# Mutating a minibinder against an Agenet domain-containing protein

The target is an Agenet domain-containing protein from Fagaceae.

Target sequence: MAFRILENVEICKKQEGFLGSYYSGKVLAAVGINRYIVRYETRWAECKTRQLSEVVDADEVRPLPPAMSCTNFSMSDKIDAYVNNAWWVAKVVQRLDDVRYFVRLDANGTEFQLPSHKLRIHLDWQDGRWVLPPNANTNTNTIANRYVG

Starting binder sequence: MVIKGKKIIEKMSEEQKKKLFFREYKKLNPNAPNDVTLYLFKYIVDGITFYVLVIEKDGVEKVMLVKVV

Predicted complex (target, then binder):
């Protein structure tokens, strides 16, 4: 699968400290075999005057996931939570109401109260398709129907 | 694009490289505007030098990859 120049993507680095995170960015170039130069939207270079750009492996890059038409989440749902300028894999711990949720990040167990627009259903990108992960506590047919364009 | 002359290009200042690469960009894109902001980044991938030229005007970006040999 090839990404185009300036395509909006998510970067999911396999490096320790980044596991379970998805940072928004753009592809600047394809280089070498199965590598890209990407520019992050929300990570900055050491000089702090420009966004960080770096070479990543192709398997660390994915398209933007489809937009959700429904934002209600159930207890124990596997979701991504938008925290510290990235989406982090998390689980819903408690739903307070239609718009307020307690979630726990998988990476470090930290809990946050977040509004529903900071949550999304976690999807895997496999072989050119969006798939529900194996441990999802959601109806897979319902999620697929939500993303029909 | 591929540009020969790695030793000569590596001796250029950043501003000289921007002018050179933008001149080559305009050969491929003759309708490109002249009043642009240029950003230049260098990467070495598997021993090969690449430059990324970002050309920006009014929030619209274009990108050219330059492999230097």
């Amino acid at each position: 699968m090839a990404f185009r120049i300036l395509e909006n993507v998510e970067i999911c680095k396999k490096q320790e400290g980044f596991l379970g995170s998805y940072y928004s960015g753009k592809v600047l170039a394809a280089v070498g075999i199965n590598r890209y130069i990407v520019r992050y939207e929300t990570r900055w270079a050491e000089c702090k005057t420009r966004q960080l750009s770096e070479v990543v492996d192709a398997d660390e890059v994915r398209p933007l996931p489809p937009a959700m038409s429904c934002t209600n989440f159930s207890m124990s749902d596997k979701i991504d939570a938008y925290v510290n300028n990235a989406w982090w894999v998390a689980k819903v711990v408690q739903r307070l109401d239609d718009v307020r949720y307690f979630v726990r990040l998988d990476a470090n167990g930290t809990e946050f109260q977040l509004p529903s627009h900071k949550l999304r259903i976690h999807l895997d990108w496999q072989d050119g398709r969006w798939v529900l992960p194996p441990n999802a506590n959601t109806n897979t047919n319902t999620i697929a129907n939500r993303y029909v364009g | 694009m591929v540009i020969k002359g790695k030793k000569i290009i590596e001796k250029m200042s950043e501003e000289q490289k921007k002018k050179l690469f933008f001149r080559e960009y305009k050969k491929l894109n003759p309708n490109a505007p002249n009043d642009v902001t240029l950003y230049l980044f260098k990467y070495i991938v598997d021993g090969i030098t690449f430059y990324v030229l970002v050309i920006e005007k009014d929030g619209v970006e274009k990108v050219m990859l330059v492999k230097v040999v």

All structures here are computed, and the binding effects estimated from them have not been tested experimentally.

## Trial 1

Q: What's the verdict on Y43I+D46F in the starting binder?

A: Unfavourable, with much weaker predicted binding. Y43, on the binder's second strand, lies against target I37, S53 and V55, while binder loop residue D46 forms a salt bridge with target R35. With both ring and charge removed, the binder has no reliable modelled placement. Either mutation could be responsible.

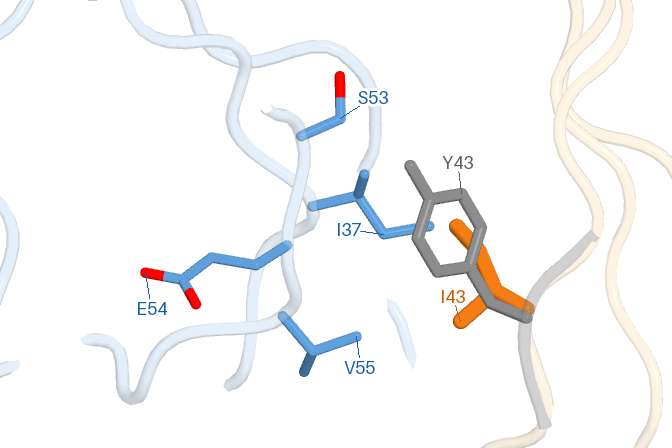
Y43I overlaid on the earlier pose, with the old side chain gray, the new one orange, and target I37, S53, E54 and V55 blue. Throughout, dashed lines are the polar contacts of just the one model drawn; a bond that most other predictions lack is treated as absent in the text.

## Trial 2

Q: Any binding benefit from Y43F?

A: Yes, a predicted benefit. Phenylalanine keeps the contacts with target I37, S53 and V55 and adds E54. Elsewhere, binder V45 gains target V55, while binder F41 loses its packing against target R50. Dropping the hydroxyl may let the ring settle better on this partly hydrophobic surface. Y43F is carried forward in the best design so far.

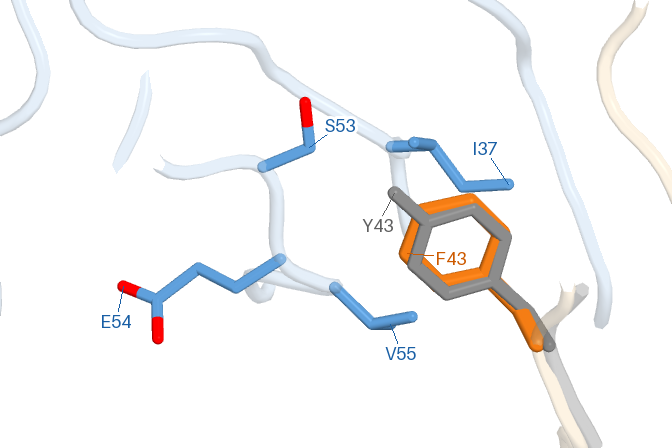
Y43F with target I37, S53, E54 and V55.

## Trial 3

Q: Would swapping the best design so far for its F50Y+V63A variant be an improvement?

A: No, a predicted setback. Binder position 50, on the third strand, touches target V31 with either ring. On the fourth strand, V63 contacts target I5, L6 and L28, whereas alanine reaches only L6. Binder F43 also loses target E54 and V55, and binder V45 loses V55. Reduced packing probably explains the decline, though this trial cannot separate the mutations.

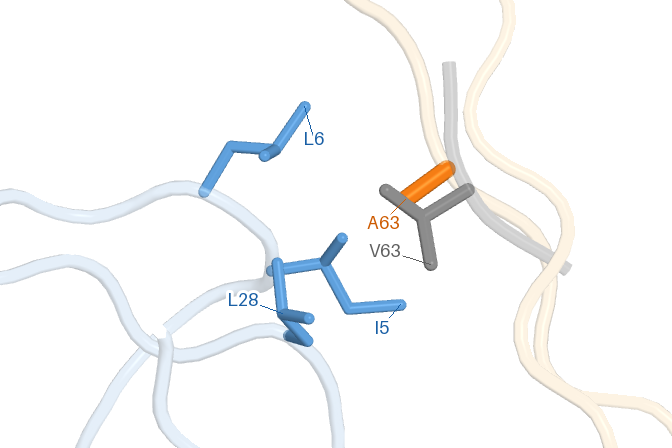
V63A with target I5, L6 and L28.

## Trial 4

Q: Is the target predicted to be bound less tightly after V63M?

A: Yes, far less tightly in the model. Binder V63 sits against target I5, L6 and L28, but the methionine variant finds no convincing bound arrangement. Methionine is also hydrophobic, so the patch seems to require the shape of a short, branched side chain.

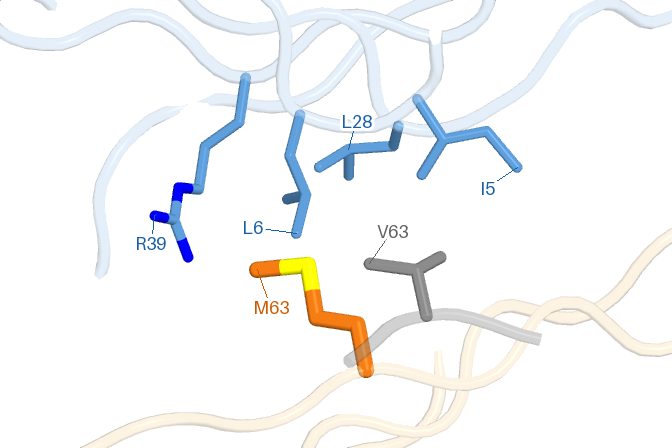
V63M with target I5, L6, L28 and R39.

## Trial 5

Q: What's the verdict on N31D?

A: Neutral. Predicted binding is about the same. This binder loop position makes no lasting target contact as asparagine or aspartate, so the new charge presumably has nothing to pair with across the interface. The mutation is not kept.

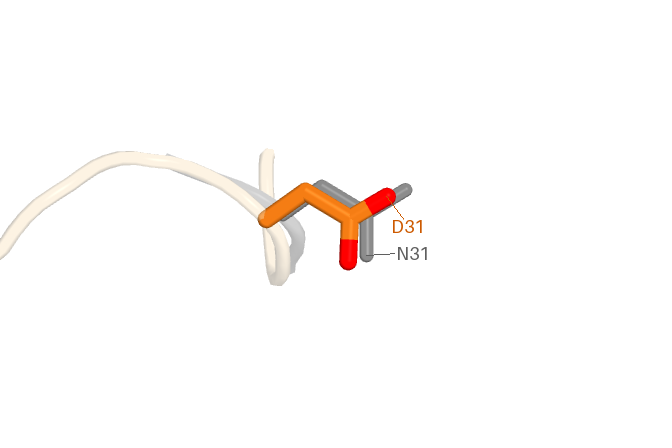
N31D, with no target residue close enough to be drawn.

## Trial 6

Q: Any binding benefit from E61Q?

A: None. It is a large predicted liability. E61, on the binder's fourth strand, forms a salt bridge with target R39, and with glutamine the modelled complex becomes uncertain. Glutamine is nearly the same size but neutral, which points to the negative charge as the important feature.

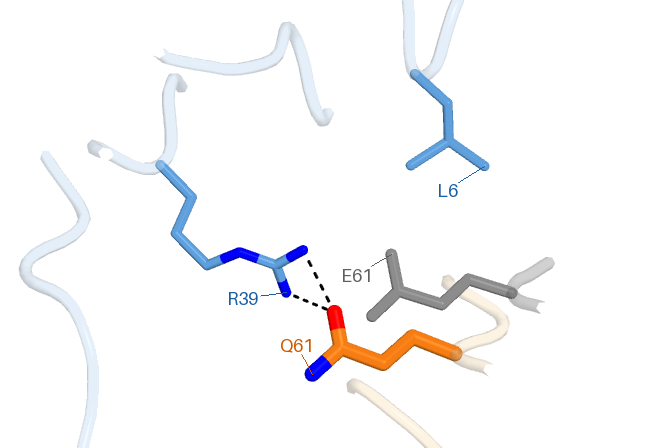
E61Q with target L6 and R39.

## Trial 7

Q: Would the N31K+V63A variant improve on the best design so far?

A: No, a major predicted setback. Binder position 31 still has no stable contact with the target. Alanine at 63 keeps target L6 but gives up I5 and L28, while binder E61 gains a contact with L6. V63A is the likelier cause because it lies at the interface, but it is not isolated here.

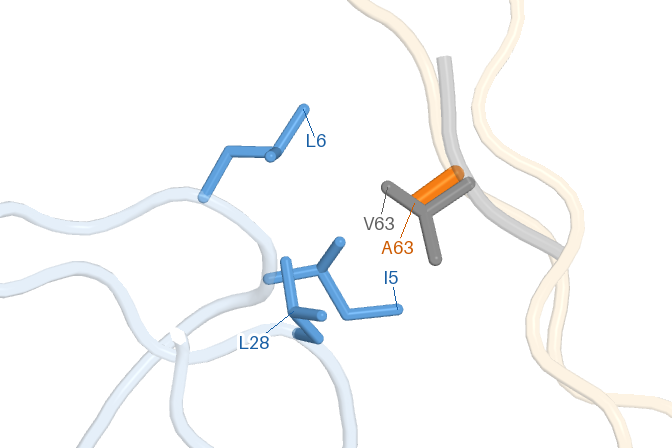
V63A beside target I5, L6 and L28.

## Trial 8

Q: Will modelled binding be looser after D46W?

A: Yes, it is predicted to be much looser. Tryptophan cannot replace the salt bridge between binder D46 and target R35, and no dependable binding mode emerges. The lost charge, the added bulk in the loop, or both may be at fault.

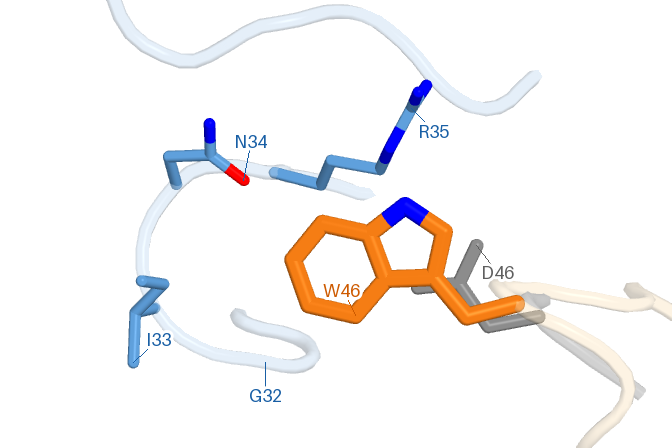
D46W with target G32, I33, N34 and R35.

## Trial 9

Q: What's the verdict on V63A alone?

A: Unfavourable, with far weaker predicted binding. Alanine only grazes target I5, L6 and L28, the hydrophobic cluster that valine rests against. Removing two methyl groups from the binder is thus enough for a large loss like that of trial 7, without N31K.

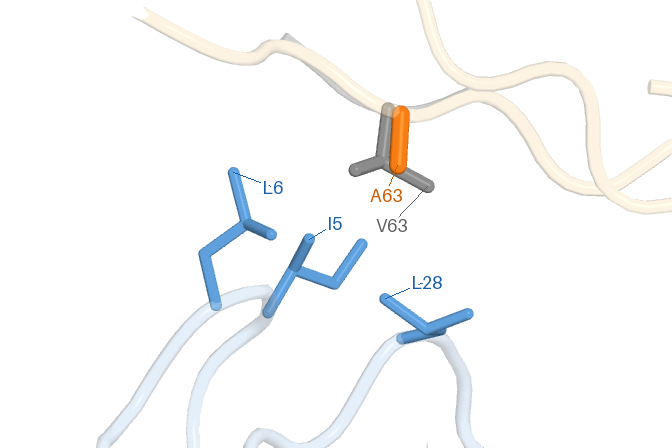
V63A and target residues I5, L6 and L28.

## Trial 10

Q: Any binding benefit from V63Y?

A: None. The prediction shows a severe liability. Valine's fit against target I5, L6 and L28 gives way to a complex that cannot be modelled with confidence. Tyrosine is probably too large. Together with alanine and methionine, it suggests a narrow size tolerance at binder position 63.

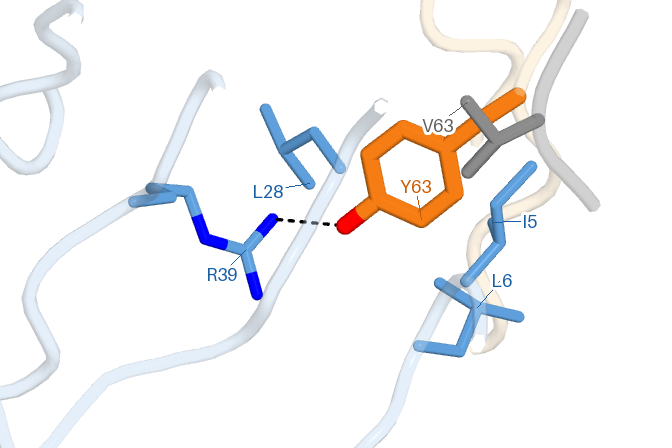
V63Y with target I5, L6, L28 and R39.

## Trial 11

Q: Would trading the best design so far for its L65W variant help?

A: No, it is a large computed setback. L65, on the binder's fourth strand, rests on target A29 and V31. With tryptophan, the binder's position on the target is unclear. Leucine suits these small hydrophobic residues, whereas a rigid double ring may hold the two surfaces apart.

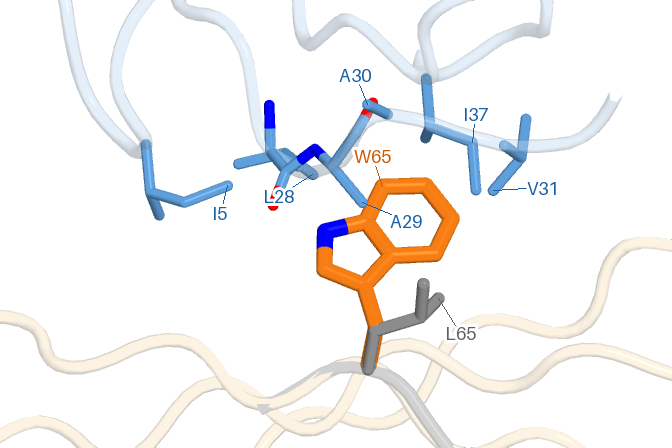
L65W overlaid on the earlier pose, with target I5, L28, A29, A30, V31 and I37.

## Trial 12

Q: Is the target expected to be held less tightly after E61V+L65A?

A: Yes, much less tightly, according to the prediction. Binder E61 pairs with target R39 and binder L65 covers target A29 and V31, but the variant has no trustworthy docked structure. It removes a charge and trims a hydrophobic side chain at once, so the cost of each is unknown.

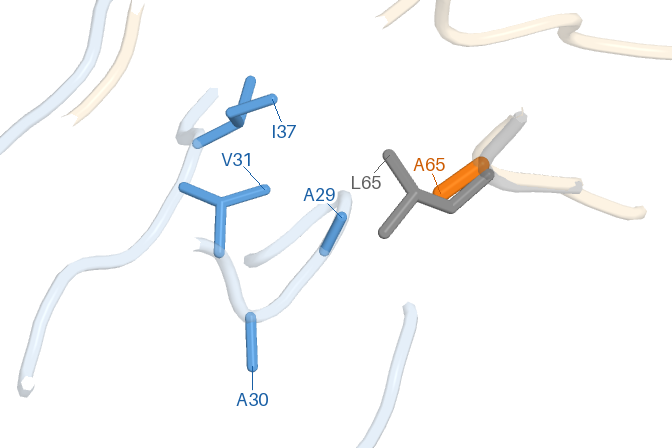
L65A overlaid on the earlier pose, with target A29, A30, V31 and I37.

## Trial 13

Q: What's the verdict on E61H?

A: Unfavourable: predicted binding falls sharply. Histidine offers target R39 no negative charge to replace the glutamate's, and the binder cannot be placed reliably. As with E61Q, a polar side chain appears to be no substitute for the salt bridge.

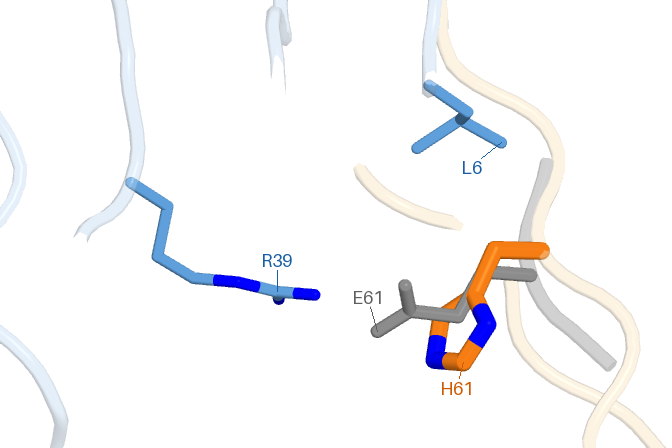
E61H with target L6 and R39.

## Trial 14

Q: Any binding benefit from D46F+V52L?

A: None. It is a serious predicted liability. Binder D46 pairs with target R35, and V52, on the binder's third strand, contacts target L28 and I37. The variant yields no well-defined complex. Losing the aspartate could suffice, as trial 8 suggests, so the effect of leucine remains open.

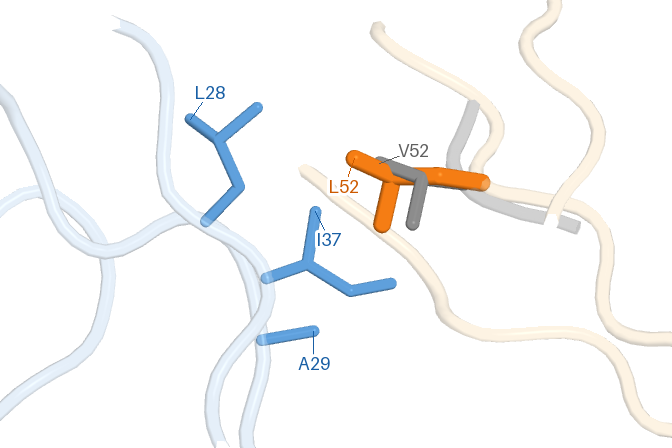
V52L with target L28, A29 and I37.

## Trial 15

Q: Would replacing the best design so far with its F41W+E61Y variant be an improvement?

A: No, a steep predicted setback. F41, on the binder's second strand, only brushes target R50, while binder E61 bridges to target R39. After both mutations, the bound arrangement is uncertain. This matches the other replacements of E61 and says little about tryptophan at 41.

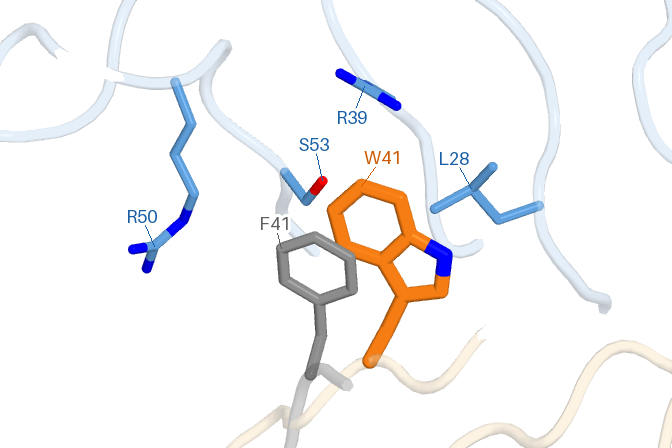
F41W with target L28, R39, R50 and S53.

## Trial 16

Q: Will the predicted grip on the target loosen after F50V+V52W?

A: Yes, modelled binding is far weaker. Binder F50 lies on target V31, and binder V52 on target L28 and I37. Shrinking the first and enlarging the second leaves no credible fit. A gap at 50 and crowding at 52 are both plausible, but neither is tested alone.

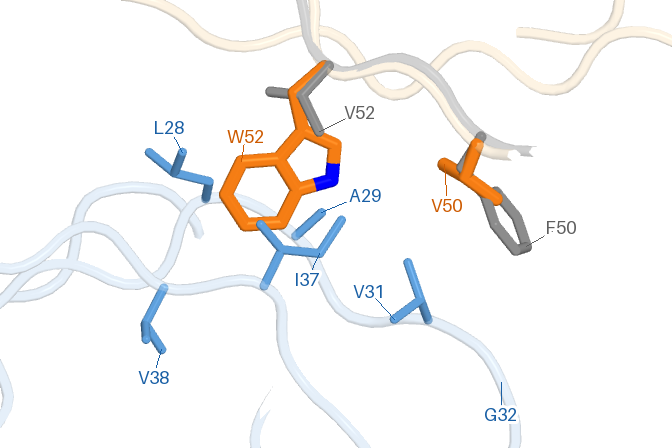
F50V+V52W overlaid on the earlier pose, with target L28, A29, V31, G32, I37 and V38.

## Trial 17

Q: What's the verdict on F41E+F50Y?

A: Favourable: predicted binding improves greatly. Binder position 41 goes from skimming target R50 to skimming target S53, and binder Y50 touches target V31 just as phenylalanine does. These contacts do not explain the gain.

Glutamate may suit the interface edge better than a little-used hydrophobic ring. Tyrosine may also help, since V63A costs less with F50Y (trial 3) than alone (trial 9). Neither mutation can take sole credit, and both join Y43F in the best design so far.

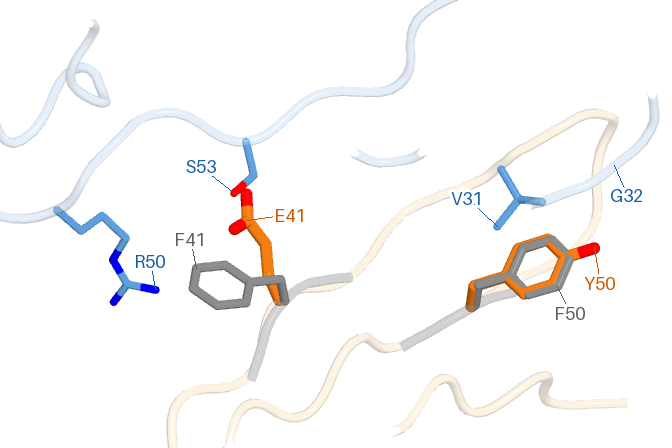
F41E+F50Y with target V31, G32, R50 and S53.

## Trial 18

Q: Any binding benefit from F43V?

A: None. It is a large liability in the prediction. Binder F43 spans target I37, S53, E54 and V55, whereas valine retains only I37. A short hydrophobic side chain apparently lacks the reach to cover both target strands.

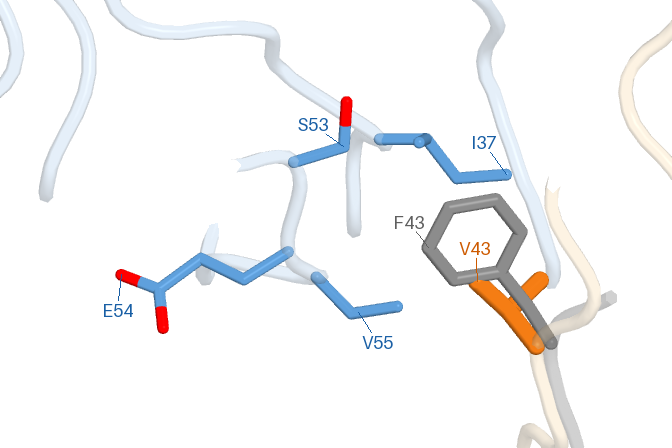
F43V with target I37, S53, E54 and V55.

## Trial 19

Q: Would swapping the best design so far for its Q16E+V36F variant help?

A: No, it is predicted to be a lateral change. Position 16 is in the binder's second helix and position 36 in one of its loops. Neither engages the target consistently before or after mutation, which probably explains the indifference. The pair is not kept.

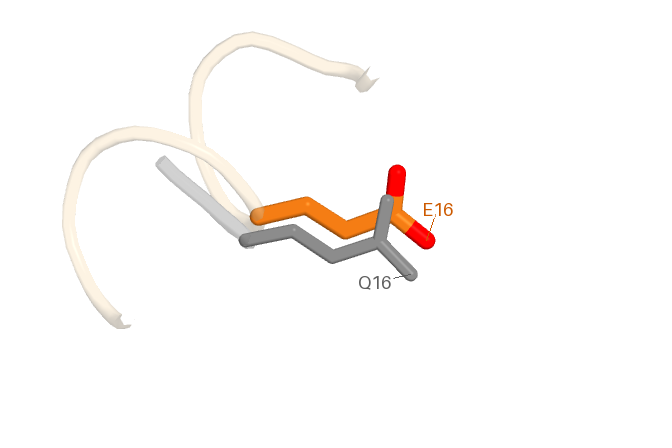
Q16E, with no target residue near enough to be shown.

## What this target wants from a binder

The best design overall comes from trial 17. It carries F41E+Y43F+F50Y and is predicted to bind far better than the start, with a confidently modelled interface.

Final binder sequence: MVIKGKKIIEKMSEEQKKKLFFREYKKLNPNAPNDVTLYLEKFIVDGITYYVLVIEKDGVEKVMLVKVV

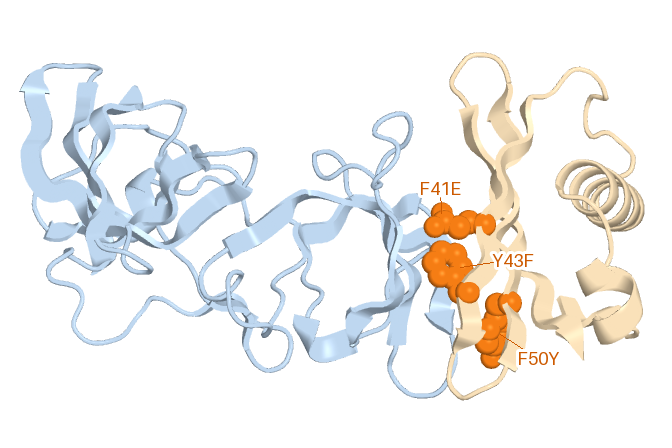
The whole final complex, with the target pale blue, the binder pale orange, and the side chains changed by F41E+Y43F+F50Y as orange spheres.

The predictions favour a largely hydrophobic face, built on three binder strands and closely matched in size to the target's surface. Binder position 43 does best with phenylalanine, whose ring covers target I37, S53, E54 and V55. Position 63 favours compact, branched valine against target I5, L6 and L28, and position 65 favours leucine over tryptophan against target A29 and V31. Binder V45 (on target V31 and V55), Y50 (on target V31) and V52 (on target L28 and I37) complete the face, though their individual preferences are less certain.

The predictions also favour two acidic partners for the target's arginines: binder D46 for R35 and binder E61 for R39. Glutamate at binder position 41 and tyrosine at 50 are favoured as a pair.

The changes to avoid, by these predictions, are removing either salt bridge, shrinking binder F43, making V63 smaller or larger, and putting a bulky ring at 65. The mutations tried at binder positions 16, 31 and 36, which lack lasting target contacts, bring no predicted gain.